Target, arsenate reductase (glutaredoxin) from a Gammaproteobacteria bacterium: MGINTNLELIYNPNCSKCVKTLSIIKAHGHTPLLINYLDVPLNHSFLKTLVSKLDIKLLDLFRLNEHDYKTHDLISKSENELLEFVISNPILIQRPIVIYRDKALICRPPERVLDILKNM

Starting nanobody: QVQLVESGGGLVQAGGSLRLSCAASGRTSVITAMGWFRQAPGKEREFVAAINGFNGNTYYADSVKGRFTISRDNAKNTVYLQMNSLKPEDTAVYYCAASSLFFPTPGREEDYDYWGQGTQVTVSS

The predicted pose of the binder on its target:
Amino acid sequence: MGINTNLELIYNPNCSKCVKTLSIIKAHGHTPLLINYLDVPLNHSFLKTLVSKLDIKLLDLFRLNEHDYKTHDLISKSENELLEFVISNPILIQRPIVIYRDKALICRPPERVLDILKNM
Amino acid sequence: QVQLVESGGGLVQAGGSLRLSCAASGRTSVITAMGWFRQAPGKEREFVAAINGFNGNTYYADSVKGRFTISRDNAKNTVYLQMNSLKPEDTAVYYCAASSLFFPTPGREEDYDYWGQGTQVTVSS
Repeated sequence: MGINTNLELIYNPNCSKCVKTLSIIKAHGHTPLLINYLDVPLNHSFLKTLVSKLDIKLLDLFRLNEHDYKTHDLISKSENELLEFVISNPILIQRPIVIYRDKALICRPPERVLDILKNM
Repeated sequence: QVQLVESGGGLVQAGGSLRLSCAASGRTSVITAMGWFRQAPGKEREFVAAINGFNGNTYYADSVKGRFTISRDNAKNTVYLQMNSLKPEDTAVYYCAASSLFFPTPGREEDYDYWGQGTQVTVSS
């Protein structure tokens, strides 16, 4: 099976859902470009593009259950304040995220990746 | 969907200049890079220039370096190709293209998802 350079995965090797998502992708014959979210130079443009591909609100990018107190603070923030907060706290970004061209999905549960793969 | 519309093509004498424009509309928030390709009659389409949407870096085919400049209007999802010192060999249909990949290779056609209809540039001797 060939490498698909149009398939990108925001990935953390220490995250079990990320590992399982990658395993599903490989089992379907693909090798995605792996993006370690800590190695990406995050900026406003990158995050806005990512949120656009996901078709979600910026606040939905966050891991809500781990940050209940901060979530209440985050609800009151402007878009620019949220963007700056994510840049300063990249660990809060939900992962894994599979990306195919102009579309992306948060793969929670990992099997959601199949929705992208079936249309490749 | 993203739609790309080129303008600015035409007939020009060798040594002259033209400026091409490409306006993107629709779901432009997913565009990560834009560029220009060209195809002369009987030849394969070839890369001309590209600009990365995140860092503004520009890339050029060797055949156009020093003569062509790609630029982007930050406010308007529009890219330009300033073509100076034109040669008859620059005669081609010029296509605007856009990528939705986070890490496209600038000259790789397969990395561009959206394409314009093309605009004719004819350079007479």

The site includes a helical face of the target (S45, F46, T49, S52, K53), strand residues (E8, L33, I35, I99) and loops (N6, P41, N43, R101, D102). Each chain is numbered sequentially, with no antibody scheme. Replacements are always in the binder and are made on the reference, the best design so far. All structures and binding effects here are predictions, however plausible, and none has been measured.

## Design 1

Q: What follows from S to E at position 29 in CDR1 and L to I at position 101 in CDR3?

A: Predicted binding is improved, and both replacements enter the reference. S29 hydrogen-bonds to target S52, whereas E29 bonds through its backbone to target T49. I101 keeps leucine's hydrophobic contact with target N6 and also touches target R101. Either replacement could be responsible.

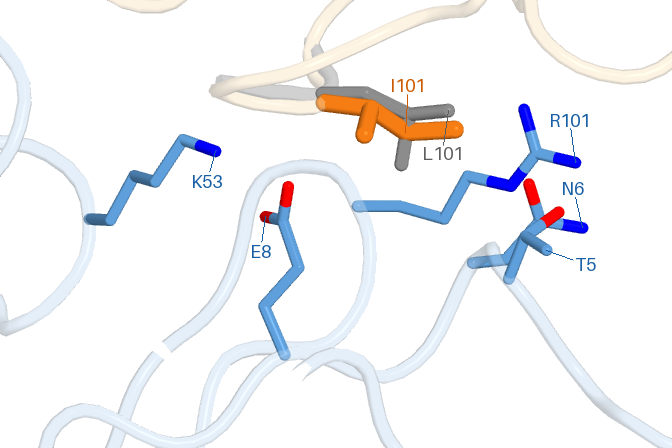
L to I at position 101 near target N6 and R101, with the old side chain gray, the new one orange and target residues blue. Here and below, any dashes link polar atoms that lie close in one sampled model; the text goes by what most predictions agree on, which may be fewer bonds.

## Design 2

Q: How does R to V at position 27 in CDR1 fare?

A: Predicted binding is greatly reduced, and no reliable pose emerges. R27 hydrogen-bonds to the backbones of target S52 and D102 and forms a salt bridge with the latter. Valine is short and has no side-chain donor, which probably costs this anchor.

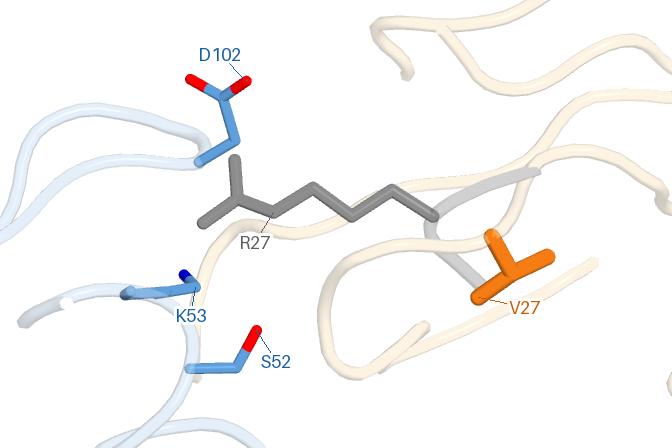
R to V at position 27, overlaid on the reference pose, near target S52, K53 and D102.

## Design 3

Q: What does F to Y at position 103 in CDR3 do?

A: It sharply reduces predicted binding, leaving the pose uncertain. F103 rests against target L33 and I35 while its backbone bonds to target E8. This greasy patch may have neither room nor a partner for a hydroxyl.

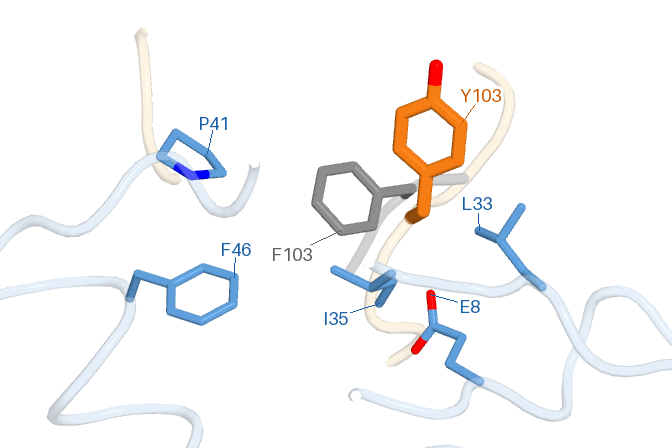
F to Y at position 103, overlaid on the reference pose, near target E8, L33 and I35.

## Design 4

Q: What comes of T to S at position 32 in CDR1 with F to L at position 102 in CDR3?

A: The pair improves predicted binding and is carried forward. Position 32 only grazes target T49 and K53, before and after. L102 keeps the backbone bond to target E8 and the packing against target F46 and I99, gives up target T49, L50 and K53, and now packs against E8. Binder F54 also gains target P41. The smaller hydrophobe may settle more easily, though neither replacement is tested alone.

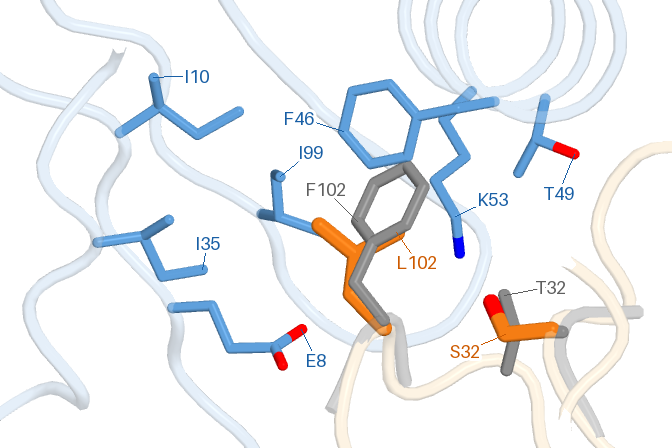
F to L at position 102 and T to S at position 32, near target E8, F46, K53 and I99.

## Design 5

Q: What happens with S to M at position 100 and F to L at position 103, both in CDR3?

A: Predicted binding is much reduced, with no dependable pose. S100 lies against target R101 and D102 and hydrogen-bonds to the latter's backbone, while F103 covers target L33, I35 and P41. Methionine may crowd a polar spot, or leucine may cover too little of the hydrophobic patch.

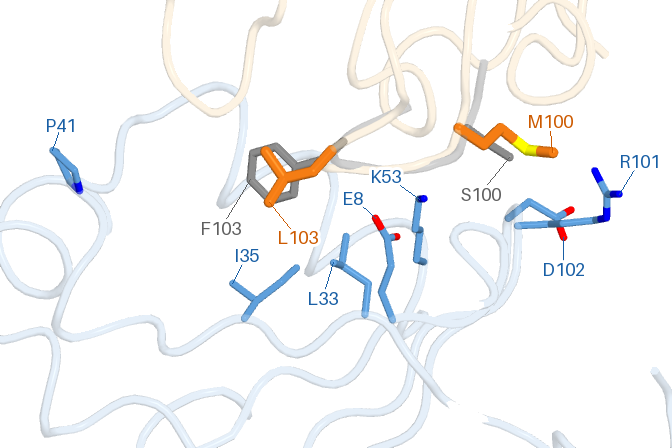
S to M at position 100 and F to L at position 103, near target I35, P41, R101 and D102.

## Design 6

Q: What is the effect of E to N at position 29 with I to S at position 101?

A: Predicted binding is reduced. N29 keeps the backbone bond to target T49 and adds a hydrogen bond and packing with target S52. S101, however, only brushes target N6, where isoleucine packs, and binder F54 loses target P41. Lost packing may outweigh the new contacts, but the two effects cannot be separated.

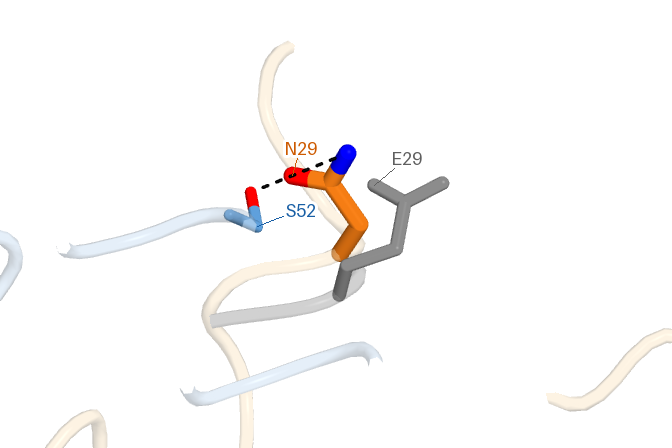
E to N at position 29, beside target S52.

## Design 7

Q: How does F to D at position 103 turn out?

A: Predicted binding is strongly reduced, and the binder cannot be placed with confidence. Aspartate would replace the ring on target L33, I35 and P41 with a negative charge close to target E8. Both lost packing and repulsion are plausible causes.

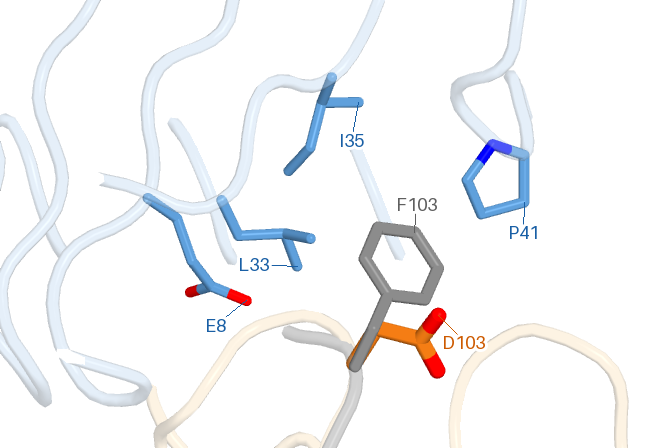
F to D at position 103, overlaid on the reference pose, near target E8, L33, I35 and P41.

## Design 8

Q: What results from R to A at position 27 with R to K at position 108 in CDR3?

A: Together they greatly reduce predicted binding and yield no trustworthy pose. Alanine, like valine, cannot make R27's side-chain bonds to target S52 and D102. R108 only skims target T5 and lysine keeps its charge, but that replacement may still contribute.

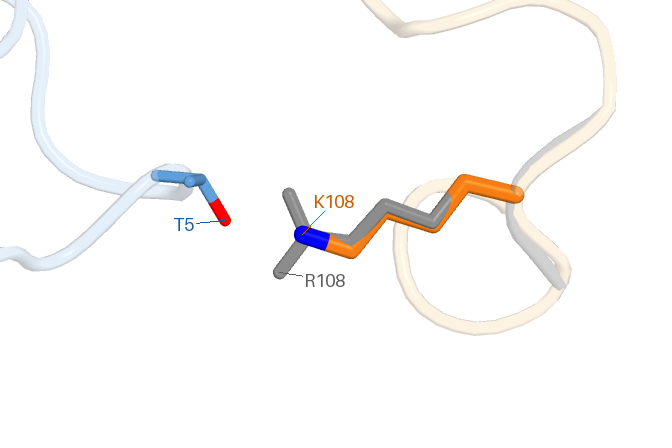
R to K at position 108, overlaid on the reference pose, near target T5.

## Design 9

Q: What do S to D at position 100 and F to Y at position 103 bring?

A: Predicted binding is reduced by a wide margin, with the pose unresolved. Aspartate would put a negative charge where serine meets target D102, itself acidic. Y103 is already costly alone, so the effect of binder D100 remains unknown.

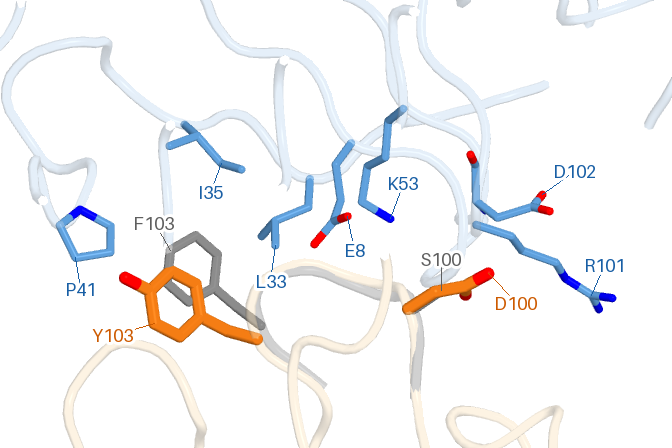
F to Y at position 103 and S to D at position 100, overlaid on the reference pose, near target I35 and D102.

## Design 10

Q: What follows from L to A at position 102 with R to Y at position 108?

A: The outcome is a large reduction in predicted binding, without a credible pose. Alanine probably leaves a gap where leucine meets target F46 and I99. The loss of binder R108, near target T5, could also be responsible.

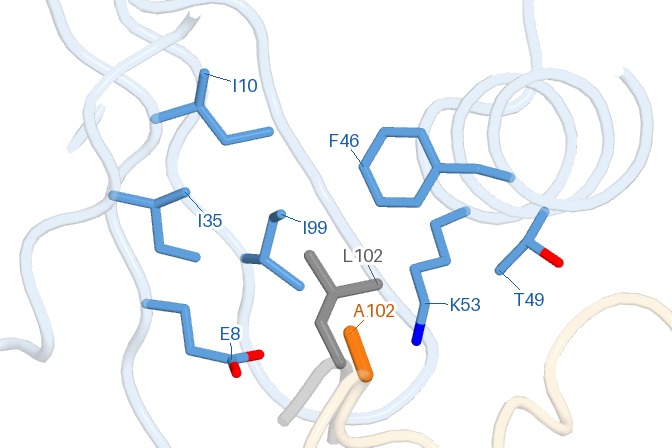
L to A at position 102, overlaid on the reference pose, near target E8, F46 and I99.

## Design 11

Q: How does L to Y at position 102 fare alongside R to G at position 108?

A: Predicted binding is steeply reduced, and no pose is convincing. Phenylalanine is accommodated beside target F46 and I99 in earlier designs, so tyrosine's hydroxyl is more suspect than its ring. Glycine might also loosen CDR3, leaving the cause open.

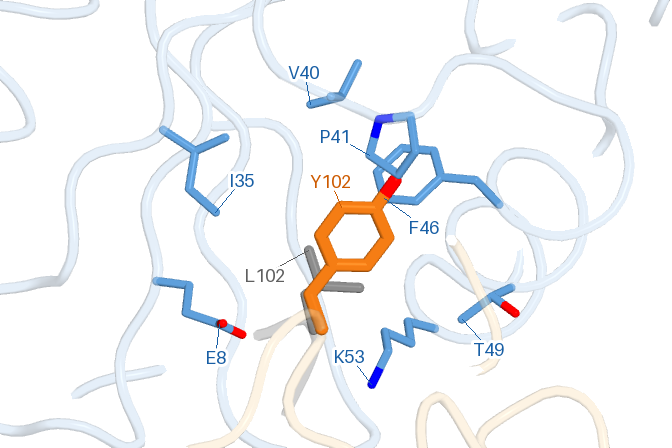
L to Y at position 102, overlaid on the reference pose, near target E8, F46 and K53.

## Design 12

Q: What does R to N at position 108 do?

A: It greatly reduces predicted binding, leaving no reliable pose. R108's faint contact with target T5 does not explain this. Arginine may support the loop's shape or supply useful charge, so its loss could also account for designs 8, 10 and 11.

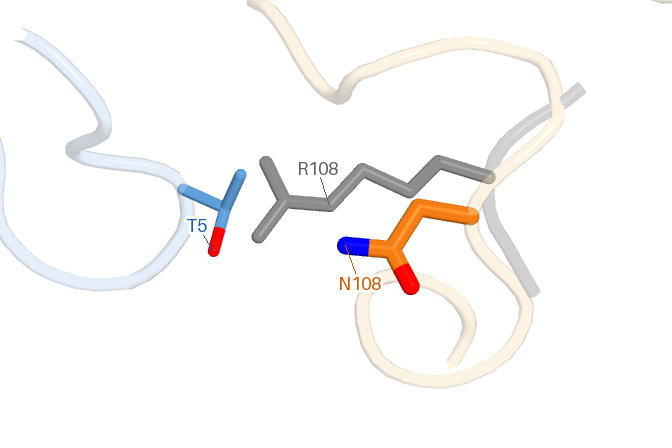
R to N at position 108, near target T5.

## Design 13

Q: What happens with F to Y at position 54 in CDR2?

A: Predicted binding is much reduced. Y54 still lies against target S45, F46 and T49, but loses phenylalanine's packing on target P41 and its backbone bond to target N43. Contacts of binder L102 and F103 also change. The hydroxyl may nudge the ring out of its best position.

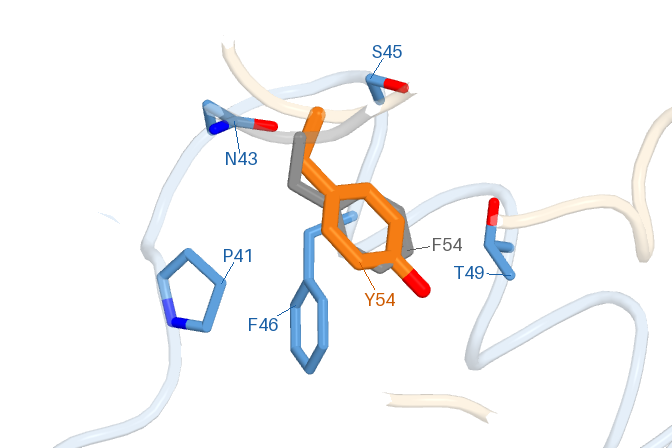
F to Y at position 54, near target P41, N43, S45, F46 and T49.

## Design 14

Q: What is the effect of D to N at position 113 in CDR3?

A: Predicted binding is greatly improved, and this becomes the reference. D113's starting salt bridge with target R101 has faded to a glancing contact, whereas N113 packs against that arginine. Binder V30 gains packing and a backbone bond with target K53, and binder S100 adds a bond to target D102, although binder R27 loses its salt bridge. Removing a negative charge near target D102 may let the loops seat more closely.

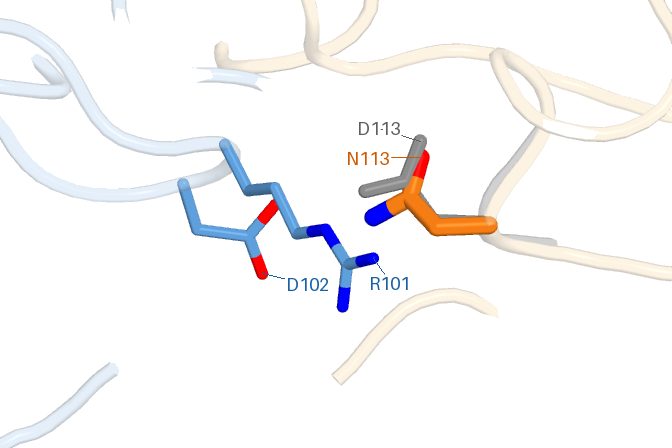
D to N at position 113, near target R101 and D102.

## Design 15

Q: How does V to N at position 30 in CDR1 turn out?

A: Predicted binding is sharply reduced. V30 packs against target K53 and D102 and bonds to that lysine through its backbone, but N30 holds no lasting contact. The pose moves, and binder R27 loses its bond to target S52. A polar amide probably suits the lysine's hydrocarbon stem less well than valine does.

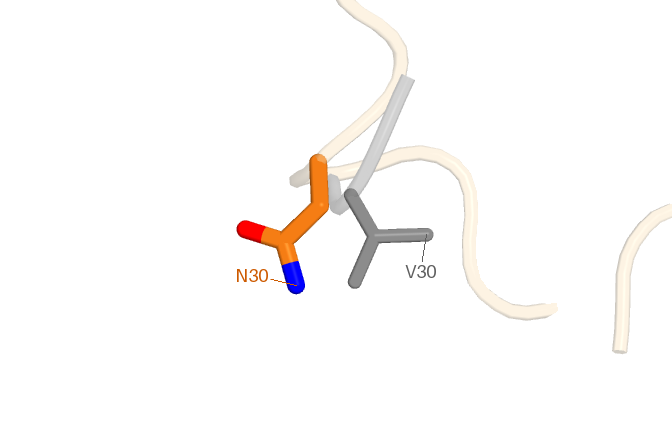
V to N at position 30, with the reference overlaid on the variant's pose and no target residue drawn.

## The final design

Design 14 is the best overall, with a confidently modelled interface and predicted binding greatly improved over the start. It carries E29, S32, I101, L102 and N113.

Final sequence: QVQLVESGGGLVQAGGSLRLSCAASGRTEVISAMGWFRQAPGKEREFVAAINGFNGNTYYADSVKGRFTISRDNAKNTVYLQMNSLKPEDTAVYYCAASSILFPTPGREEDYNYWGQGTQVTVSS

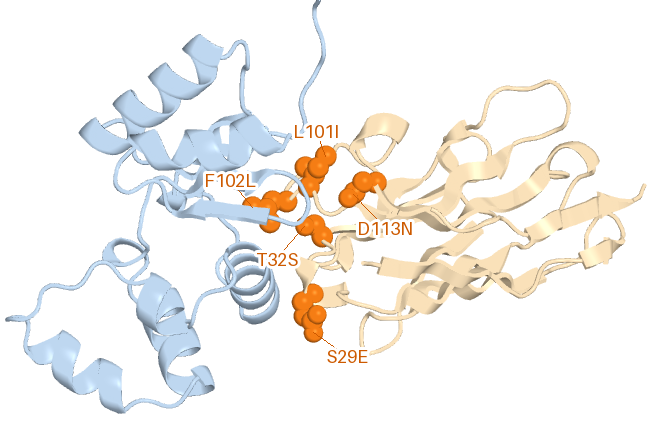
The final complex, with the target pale blue, the binder pale orange and side chains that differ from the start as orange spheres.

The predictions favor a hydrophobic CDR3 tip whose backbone bonds to target E8: binder I101 against target N6, L102 against target F46 and I99, and F103 over target I35 and P41. Binder F54 covers the helical face. Around target S52, K53, R101 and D102, they favor a long donor (R27), a compact hydrophobe (V30), a small polar residue (S100) and a neutral amide (N113) on the binder.

They disfavor tyrosine at binder positions 54 and 103, an acid at 103, a short nonpolar residue at 27 and a polar amide at 30. They also favor keeping binder R108, despite its slight contact. Preferences at binder positions 29, 32, 100, 101 and 102 are less certain, because these change only in pairs.